The target is a DUF2188 domain-containing protein from Bacteroidota.

Target sequence: MPWYNGDYPPSYKNQPKYLRDKATEIANEVLKTTGNEGEAIATGLKQARKHFEHHPEEIPKNEK

Starting minibinder: HNGSSRSNVFYSPYKDENGRIKALFIFVIEKNGIRTLTVVMIDKKTKKEIARFTYTPASAEELKRFVRKLRAQETDPYIRENLTDALKFIDENQ

This is the structural model for those sequences.
């Protein structure tokens, strides 16, 4: 089941909100396209981290 | 990626010719020894899928030409870098 309305995969619980939100957005599309929840969760986090590595200015200043 | 069902995903925002922010996904799916590259484009504001295409390794050059066209219209250095990374991702996975 996709994670909507502020929900997220439980394994993201300790991630900063900005990262968790981006990762969940990506994970939802991966889940929709592949049907693989584990892959969606892993890919969402990986790609969200890559995004903020290239754009650290988008990280809220009180977060990593 | 040896002998099992695997996938790999590339994600990038991009701006269309009207300056609207979209999301580009490239899914590399290998199943039963068959590899496909599926491209999905999402409007970031509406969350609607606006396009979906499926390519094979044999047609990967068409996908690269499409990505190059997107890159050619971009002026944002971050987005241009992401689209260059998309070309690398396609090369690594075709």
């Amino acid at each position: 089941m996709p994670w909507y309305n502020g929900d997220y995969p439980p394994s993201y619980k300790n991630q900063p909100k900005y990262l968790r939100d981006k990762a969940t957005e990506i994970a939802n599309e991966v889940l929709k396209t592949t049907g693989n929840e584990g892959e969606a969760i892993a890919t969402g986090l990986k790609q969200a981290r890559k995004h903020f590595e290239h754009h650290p200015e988008e990280i809220p200043k009180n977060e990593k | 990626h040896n002998g099992s069902s695997r996938s790999n995903v590339f994600y990038s925002p991009y701006k269309d010719e009207n300056g609207r922010i979209k999301a580009l996904f490239i899914f590399v799916i290998e199943k039963n020894g068959i590899r496909t590259l599926t491209v999905v484009m999402i409007d970031k504001k509406t969350k609607k899928e606006i396009a979906r295409f499926t390519y094979t390794p044999a047609s990967a050059e068409e996908l690269k030409r499409f990505v190059r066209k997107l890159r050619a219209q971009e002026t944002d250095p971050y987005i241009r870098e992401n689209l260059t990374d998309a070309l690398k991702f396609i090369d690594e996975n075709q």

Every structure and binding effect described here is computed, not measured.

If the starting binder is edited by Tyr11Val, it is predicted to bind less strongly. Tyr11, on the binder's first strand, rests against target Ile26, whereas the valine design has no reliable placement on the target. Valine may be too short to replace the ring. The starting binder remains the working design.

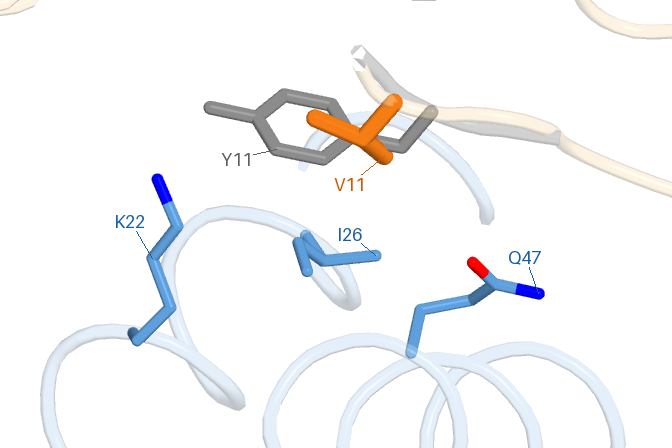
Tyr11Val beside target Lys22, Ile26 and Gln47, with the old side chain gray, the new one orange and target residues blue. These views use one predicted model apiece and draw its polar contacts as dashes; the text counts only contacts that most of the models share.

Following Ser7Ile, the modelled complex is about equally stable. This first-strand position trades a hydrogen bond to target Glu39 for packing against target Thr34 and Glu39. Elsewhere, binder Arg52 gains a hydrogen bond to target Thr33, and binder Tyr78 lets go of target His51. Gains and losses seem to cancel, and Ser7 stays.

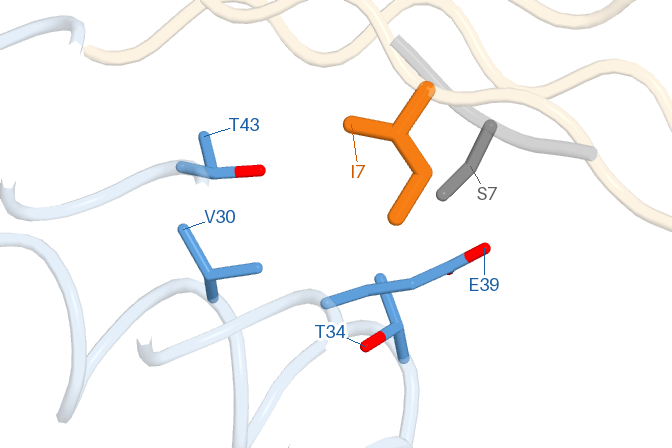
Ser7Ile with target Val30, Thr34, Glu39 and Thr43.

Predicted affinity following Glu49Tyr decreases relative to the working design. Glu49 sits in a binder loop near the like charge of target Glu29, so removing the acid might seem helpful. The tyrosine design, however, cannot be positioned with confidence, leaving no contacts to explain the loss. Glu49 is kept.

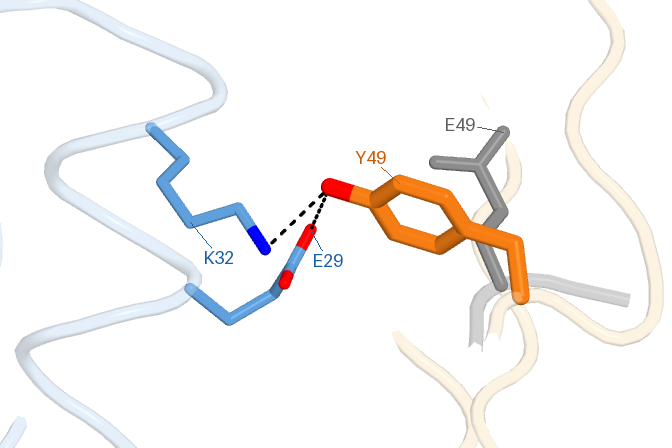
Glu49Tyr with target Glu29 and Lys32.

With Lys44Met, the binder is expected to bind about as tightly. The loop lysine forms a salt bridge with target Glu25 but lies near the positive target Lys22. Methionine gives up both attraction and repulsion and leans on target Glu29. The binder also shifts, rearranging the contacts of its Val9, Tyr11 and Phe25. The substitution is not carried forward.

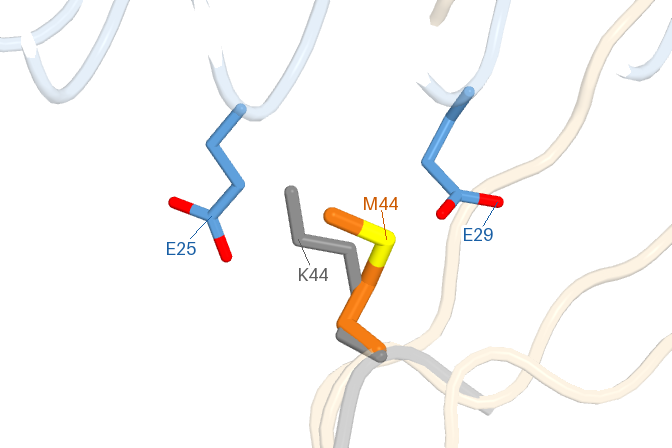
Lys44Met with target Glu25 and Glu29, the old binder laid onto the new pose.

The prediction for Tyr11Ser is that binding is down. The ring that lies against target Ile26 is gone, and again no dependable bound arrangement emerges. A small polar residue falls short here just as a small hydrophobic one does, which suggests that size or aromatic shape matters. Tyr11 stays.

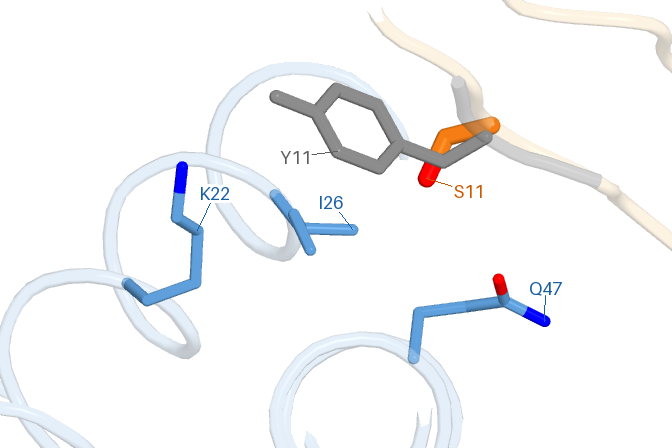
Tyr11Ser with target Lys22, Ile26 and Gln47.

If the binder takes Tyr78Arg, it is predicted to bind about as strongly. Tyr78, on its second helix, hydrogen-bonds to target His51 and packs against both that residue and His55. Arginine instead contacts target Glu57 and forms a salt bridge with it. The exchange appears even, and the working design is unchanged.

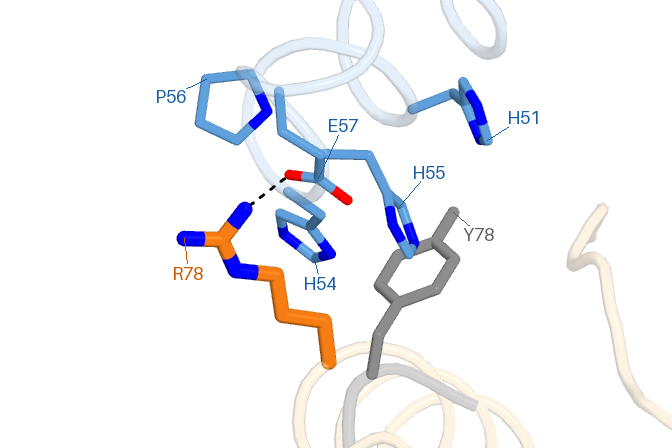
Tyr78Arg with target His51, His54, His55, Pro56 and Glu57.

Following Ile42Arg, the complex is predicted to be more stable. Ile42, on the binder's third strand, presses a hydrophobic group against target Glu29. Arginine offers that acid a salt bridge, which probably outweighs the nearby positive charge of target Lys32. Binder Tyr11 and Glu81 gain hydrogen bonds to target Lys22 and His54 respectively, and binder Pro13 meets target His51, while binder Tyr78 leaves target His51 and His55. This becomes the working design.

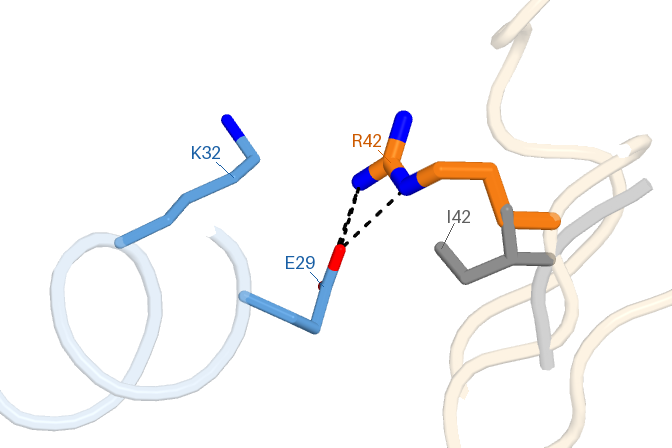
Ile42Arg with target Glu29 and Lys32.

Against this new reference, computed affinity following Asn82Asp decreases. On the binder's second helix, a hydrogen bond to target Lys50 becomes a salt bridge. Binder Tyr78 regains contact with target His55, but binder Glu81 loses its hydrogen bond to target His54. That loss may cost more than the charge pair returns. Asn82 is retained.

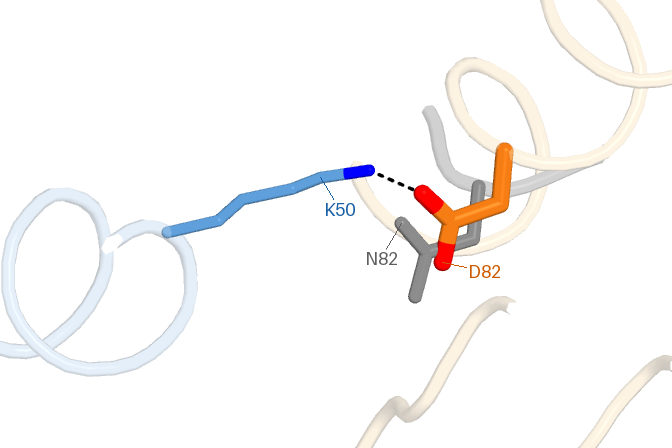
Asn82Asp with target Lys50.

With Pro13Glu, the binder is expected to bind much more tightly. Glutamate preserves this first-strand position's packing against target His51 and adds a salt bridge to target Lys22, despite the nearby target Glu58. Binder Tyr11 exchanges its hydrogen bond to Lys22 for a backbone hydrogen bond to target Gln47, and binder Val40 reaches target Glu29. Both the charge pair and the release of proline's backbone constraint plausibly contribute. Glu13 joins Arg42 in the working design.

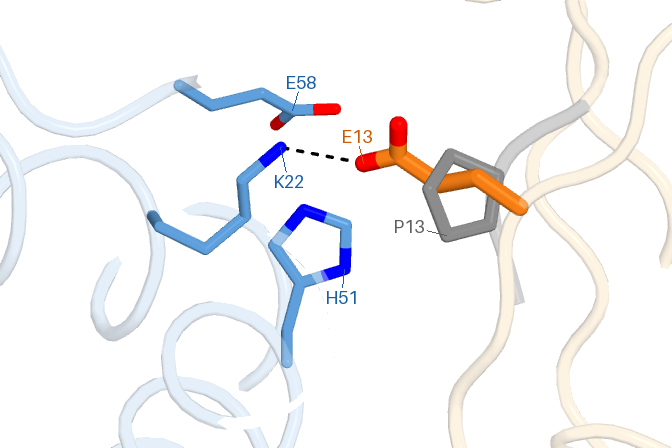
Pro13Glu with target Lys22, His51 and Glu58.

For Tyr78Glu, predicted binding is up. In the working design the tyrosine now lies against target Lys50 and His54. Glutamate keeps the His54 contact and hydrogen-bonds to target His55, although binder Tyr11 loses touch with target His51. A carboxylate, which readily accepts hydrogen bonds, may suit this histidine-rich patch. Glu78 is carried forward.

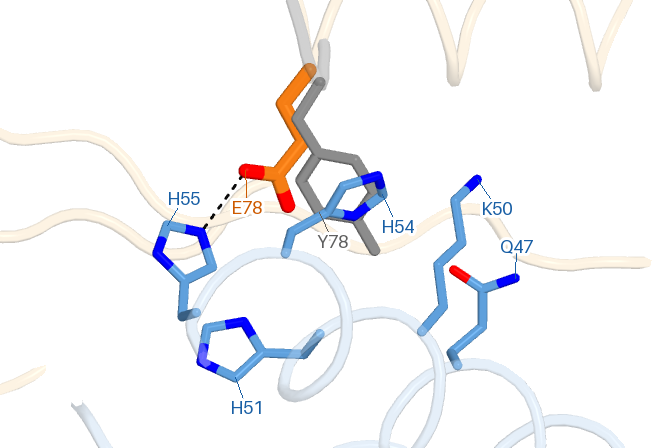
Tyr78Glu with target Gln47, Lys50, His51, His54 and His55.

If the working design is edited by Tyr11Asn, it is predicted to bind far less strongly. By now Tyr11 nestles against target Lys22, Ile26 and Gln47 and makes a backbone hydrogen bond to Gln47. With asparagine, the binder's position is uncertain. A short amide presumably cannot cover the surface that the ring does, and Tyr11 is kept.

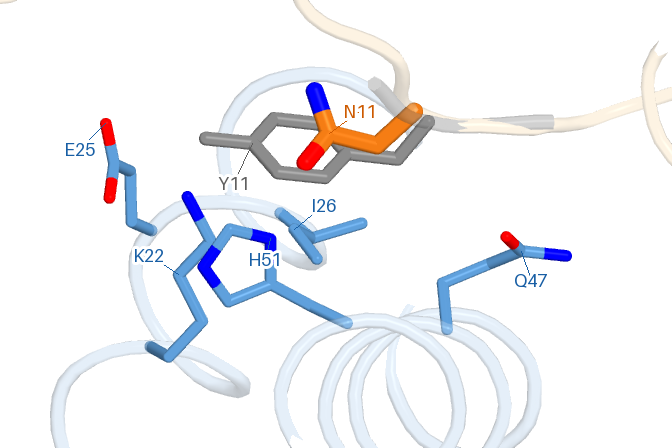
Tyr11Asn with target Lys22, Glu25, Ile26, Gln47 and His51.

Following Phe27Leu, the computed stability of the complex is about the same. Phe27, on the binder's second strand, covers target Glu29, Val30, Thr33 and Thr34. Leucine holds only Val30 and Thr33, while binder Tyr11 recovers its hydrogen bond to target Lys22. The smaller hydrophobe seems sufficient but brings no clear gain, so Phe27 stays.

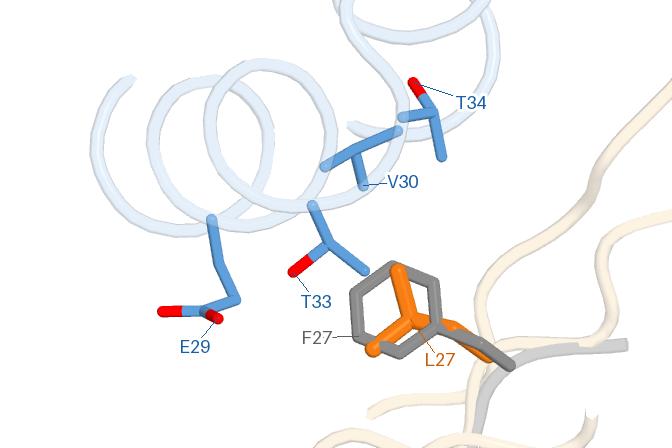
Phe27Leu with target Glu29, Val30, Thr33 and Thr34.

Predicted affinity following Asp85Trp is roughly maintained relative to the working design. Asp85, on the binder's second helix, forms a salt bridge with target Lys50, whereas tryptophan only grazes that lysine. This suggests that the bridge contributes little. The substitution is not adopted.

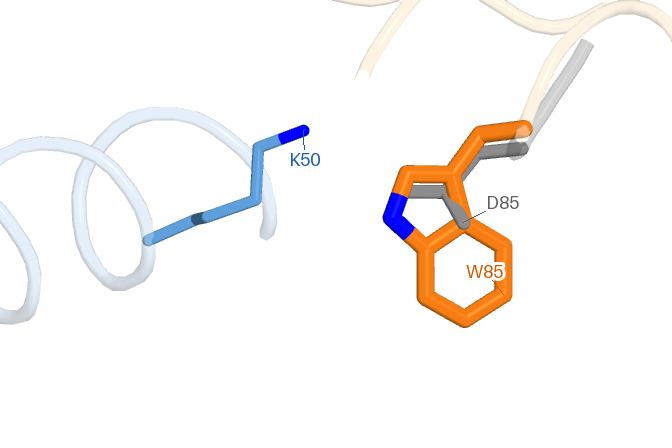
Asp85Trp with target Lys50.

With Glu78His, the binder is expected to bind less tightly. The new histidine sits against target His54 and His55 but lacks glutamate's hydrogen bond to His55. Together with the gain over tyrosine, this points to the hydrogen bond or the negative charge as the useful feature. Glu78 remains.

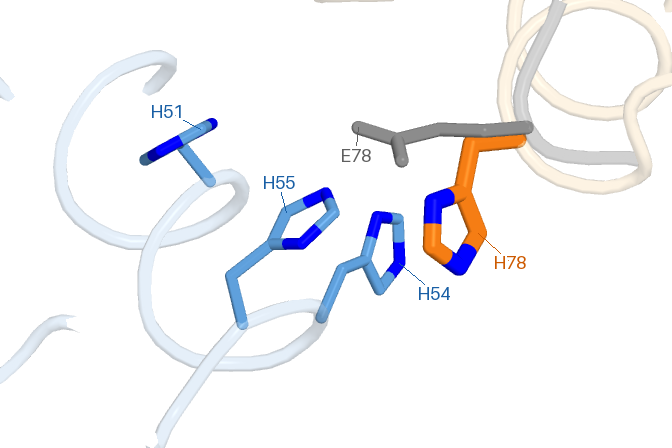
Glu78His with target His51, His54 and His55.

The prediction for Ser5Val is that binding is essentially flat. Neither side chain makes a lasting contact with the target from this early part of the first strand, which probably explains the indifference. The working design keeps Ser5.

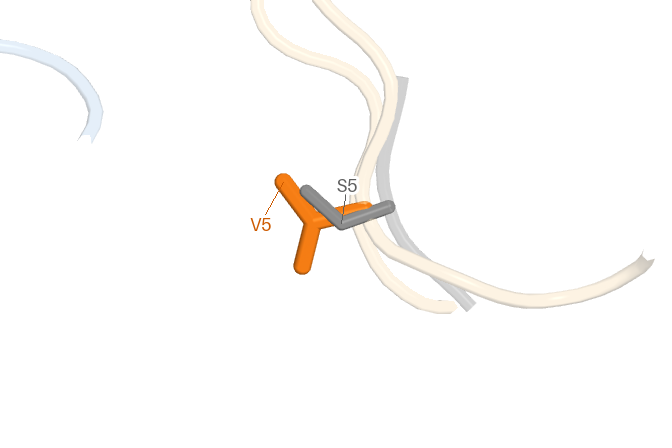
Ser5Val, with no target residue close enough to be drawn.

If the binder takes Glu49Asp, it is predicted to bind less strongly. Its loop residue Glu49 now forms a salt bridge with target Lys32. Aspartate, a methylene shorter, loses that bridge yet stays near the negative target Glu29, and binder Arg52 loses its hydrogen bond to target Thr33. Reach appears to matter as well as charge, and Glu49 stays.

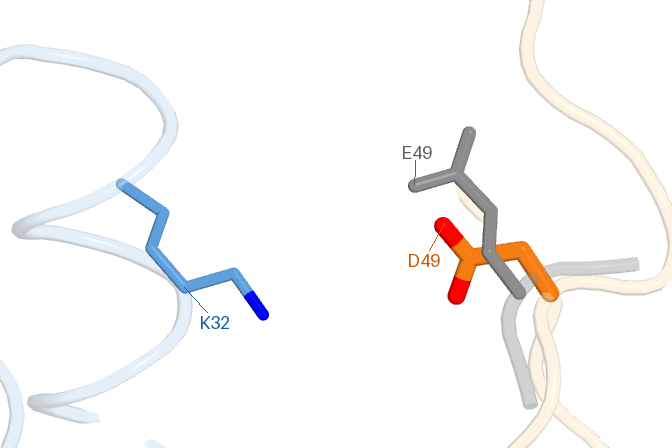
Glu49Asp with target Lys32.

Following Phe27Met, the modelled complex is less stable. Of the target patch under the phenylalanine, methionine touches only Thr33. Binder Tyr11 gains a hydrogen bond to target Lys22, just as it does with leucine. Because leucine retains target Val30 and is tolerated, losing that hydrophobic contact is a likely cause. Phe27 is retained.

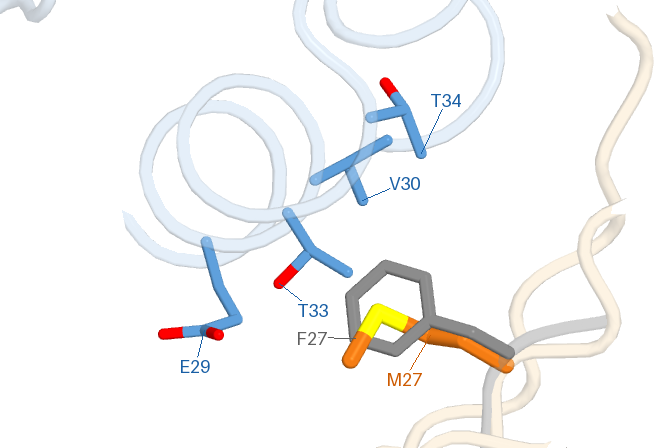
Phe27Met with target Glu29, Val30, Thr33 and Thr34.

Computed affinity following Asn82Leu decreases sharply from that of the working design. Leucine cannot reproduce the hydrogen bond to target Lys50 and finds no consistent partner on the target. Binder Ile29 also parts from target Thr34, and the hydrogen bond between binder Glu81 and target His54 disappears, as it does with aspartate. The neutral amide may help seat the second helix, and Asn82 is kept.

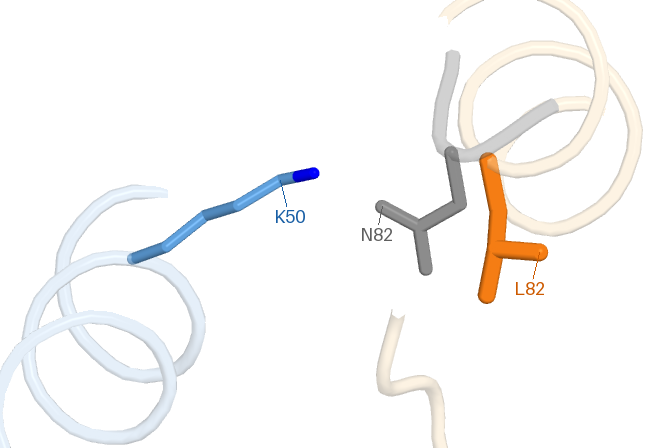
Asn82Leu with target Lys50.

The best design overall is Pro13Glu + Ile42Arg + Tyr78Glu. It is predicted to bind far more strongly than the starting binder, and its interface is modelled with confidence.

Final sequence: HNGSSRSNVFYSEYKDENGRIKALFIFVIEKNGIRTLTVVMRDKKTKKEIARFTYTPASAEELKRFVRKLRAQETDPEIRENLTDALKFIDENQ

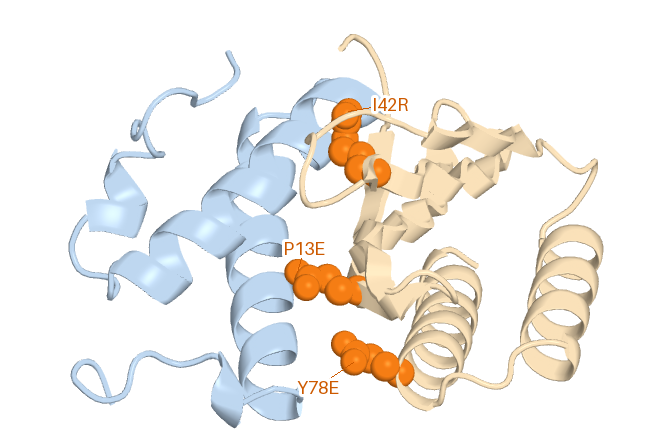
The whole final complex, with the target pale blue, the binder pale orange and the side chains that differ from the start as orange spheres.

The predictions favor a binder whose strands lay bulky side chains across the target's helices. Binder Tyr11 covers target Lys22, Ile26 and Gln47, and position 27 needs a hydrophobe that reaches target Val30, either phenylalanine or leucine. Binder Val9, Phe25 and Ile29 extend this packing, though their contributions are untested. Backbone hydrogen bonds tie the first strand to target Glu39 and Gln47.

Around that center, the predictions favor matched polar partners: binder Glu13 for target Lys22, binder Arg42 for target Glu29, and a full-length glutamate at binder position 49 for target Lys32. On the second helix they favor Glu78 facing target His55 and Asn82 facing target Lys50, with binder Glu81 left bonded to target His54. Binder positions 5, 7, 44 and 85 tolerate the substitutions tried.

The choices to avoid, as modelled, are small residues at binder position 11, methionine at 27, aspartate or tyrosine at 49, histidine in place of Glu78, and aspartate or leucine at 82. A new salt bridge does not by itself ensure tighter predicted binding, so each needs weighing against the contacts lost around it.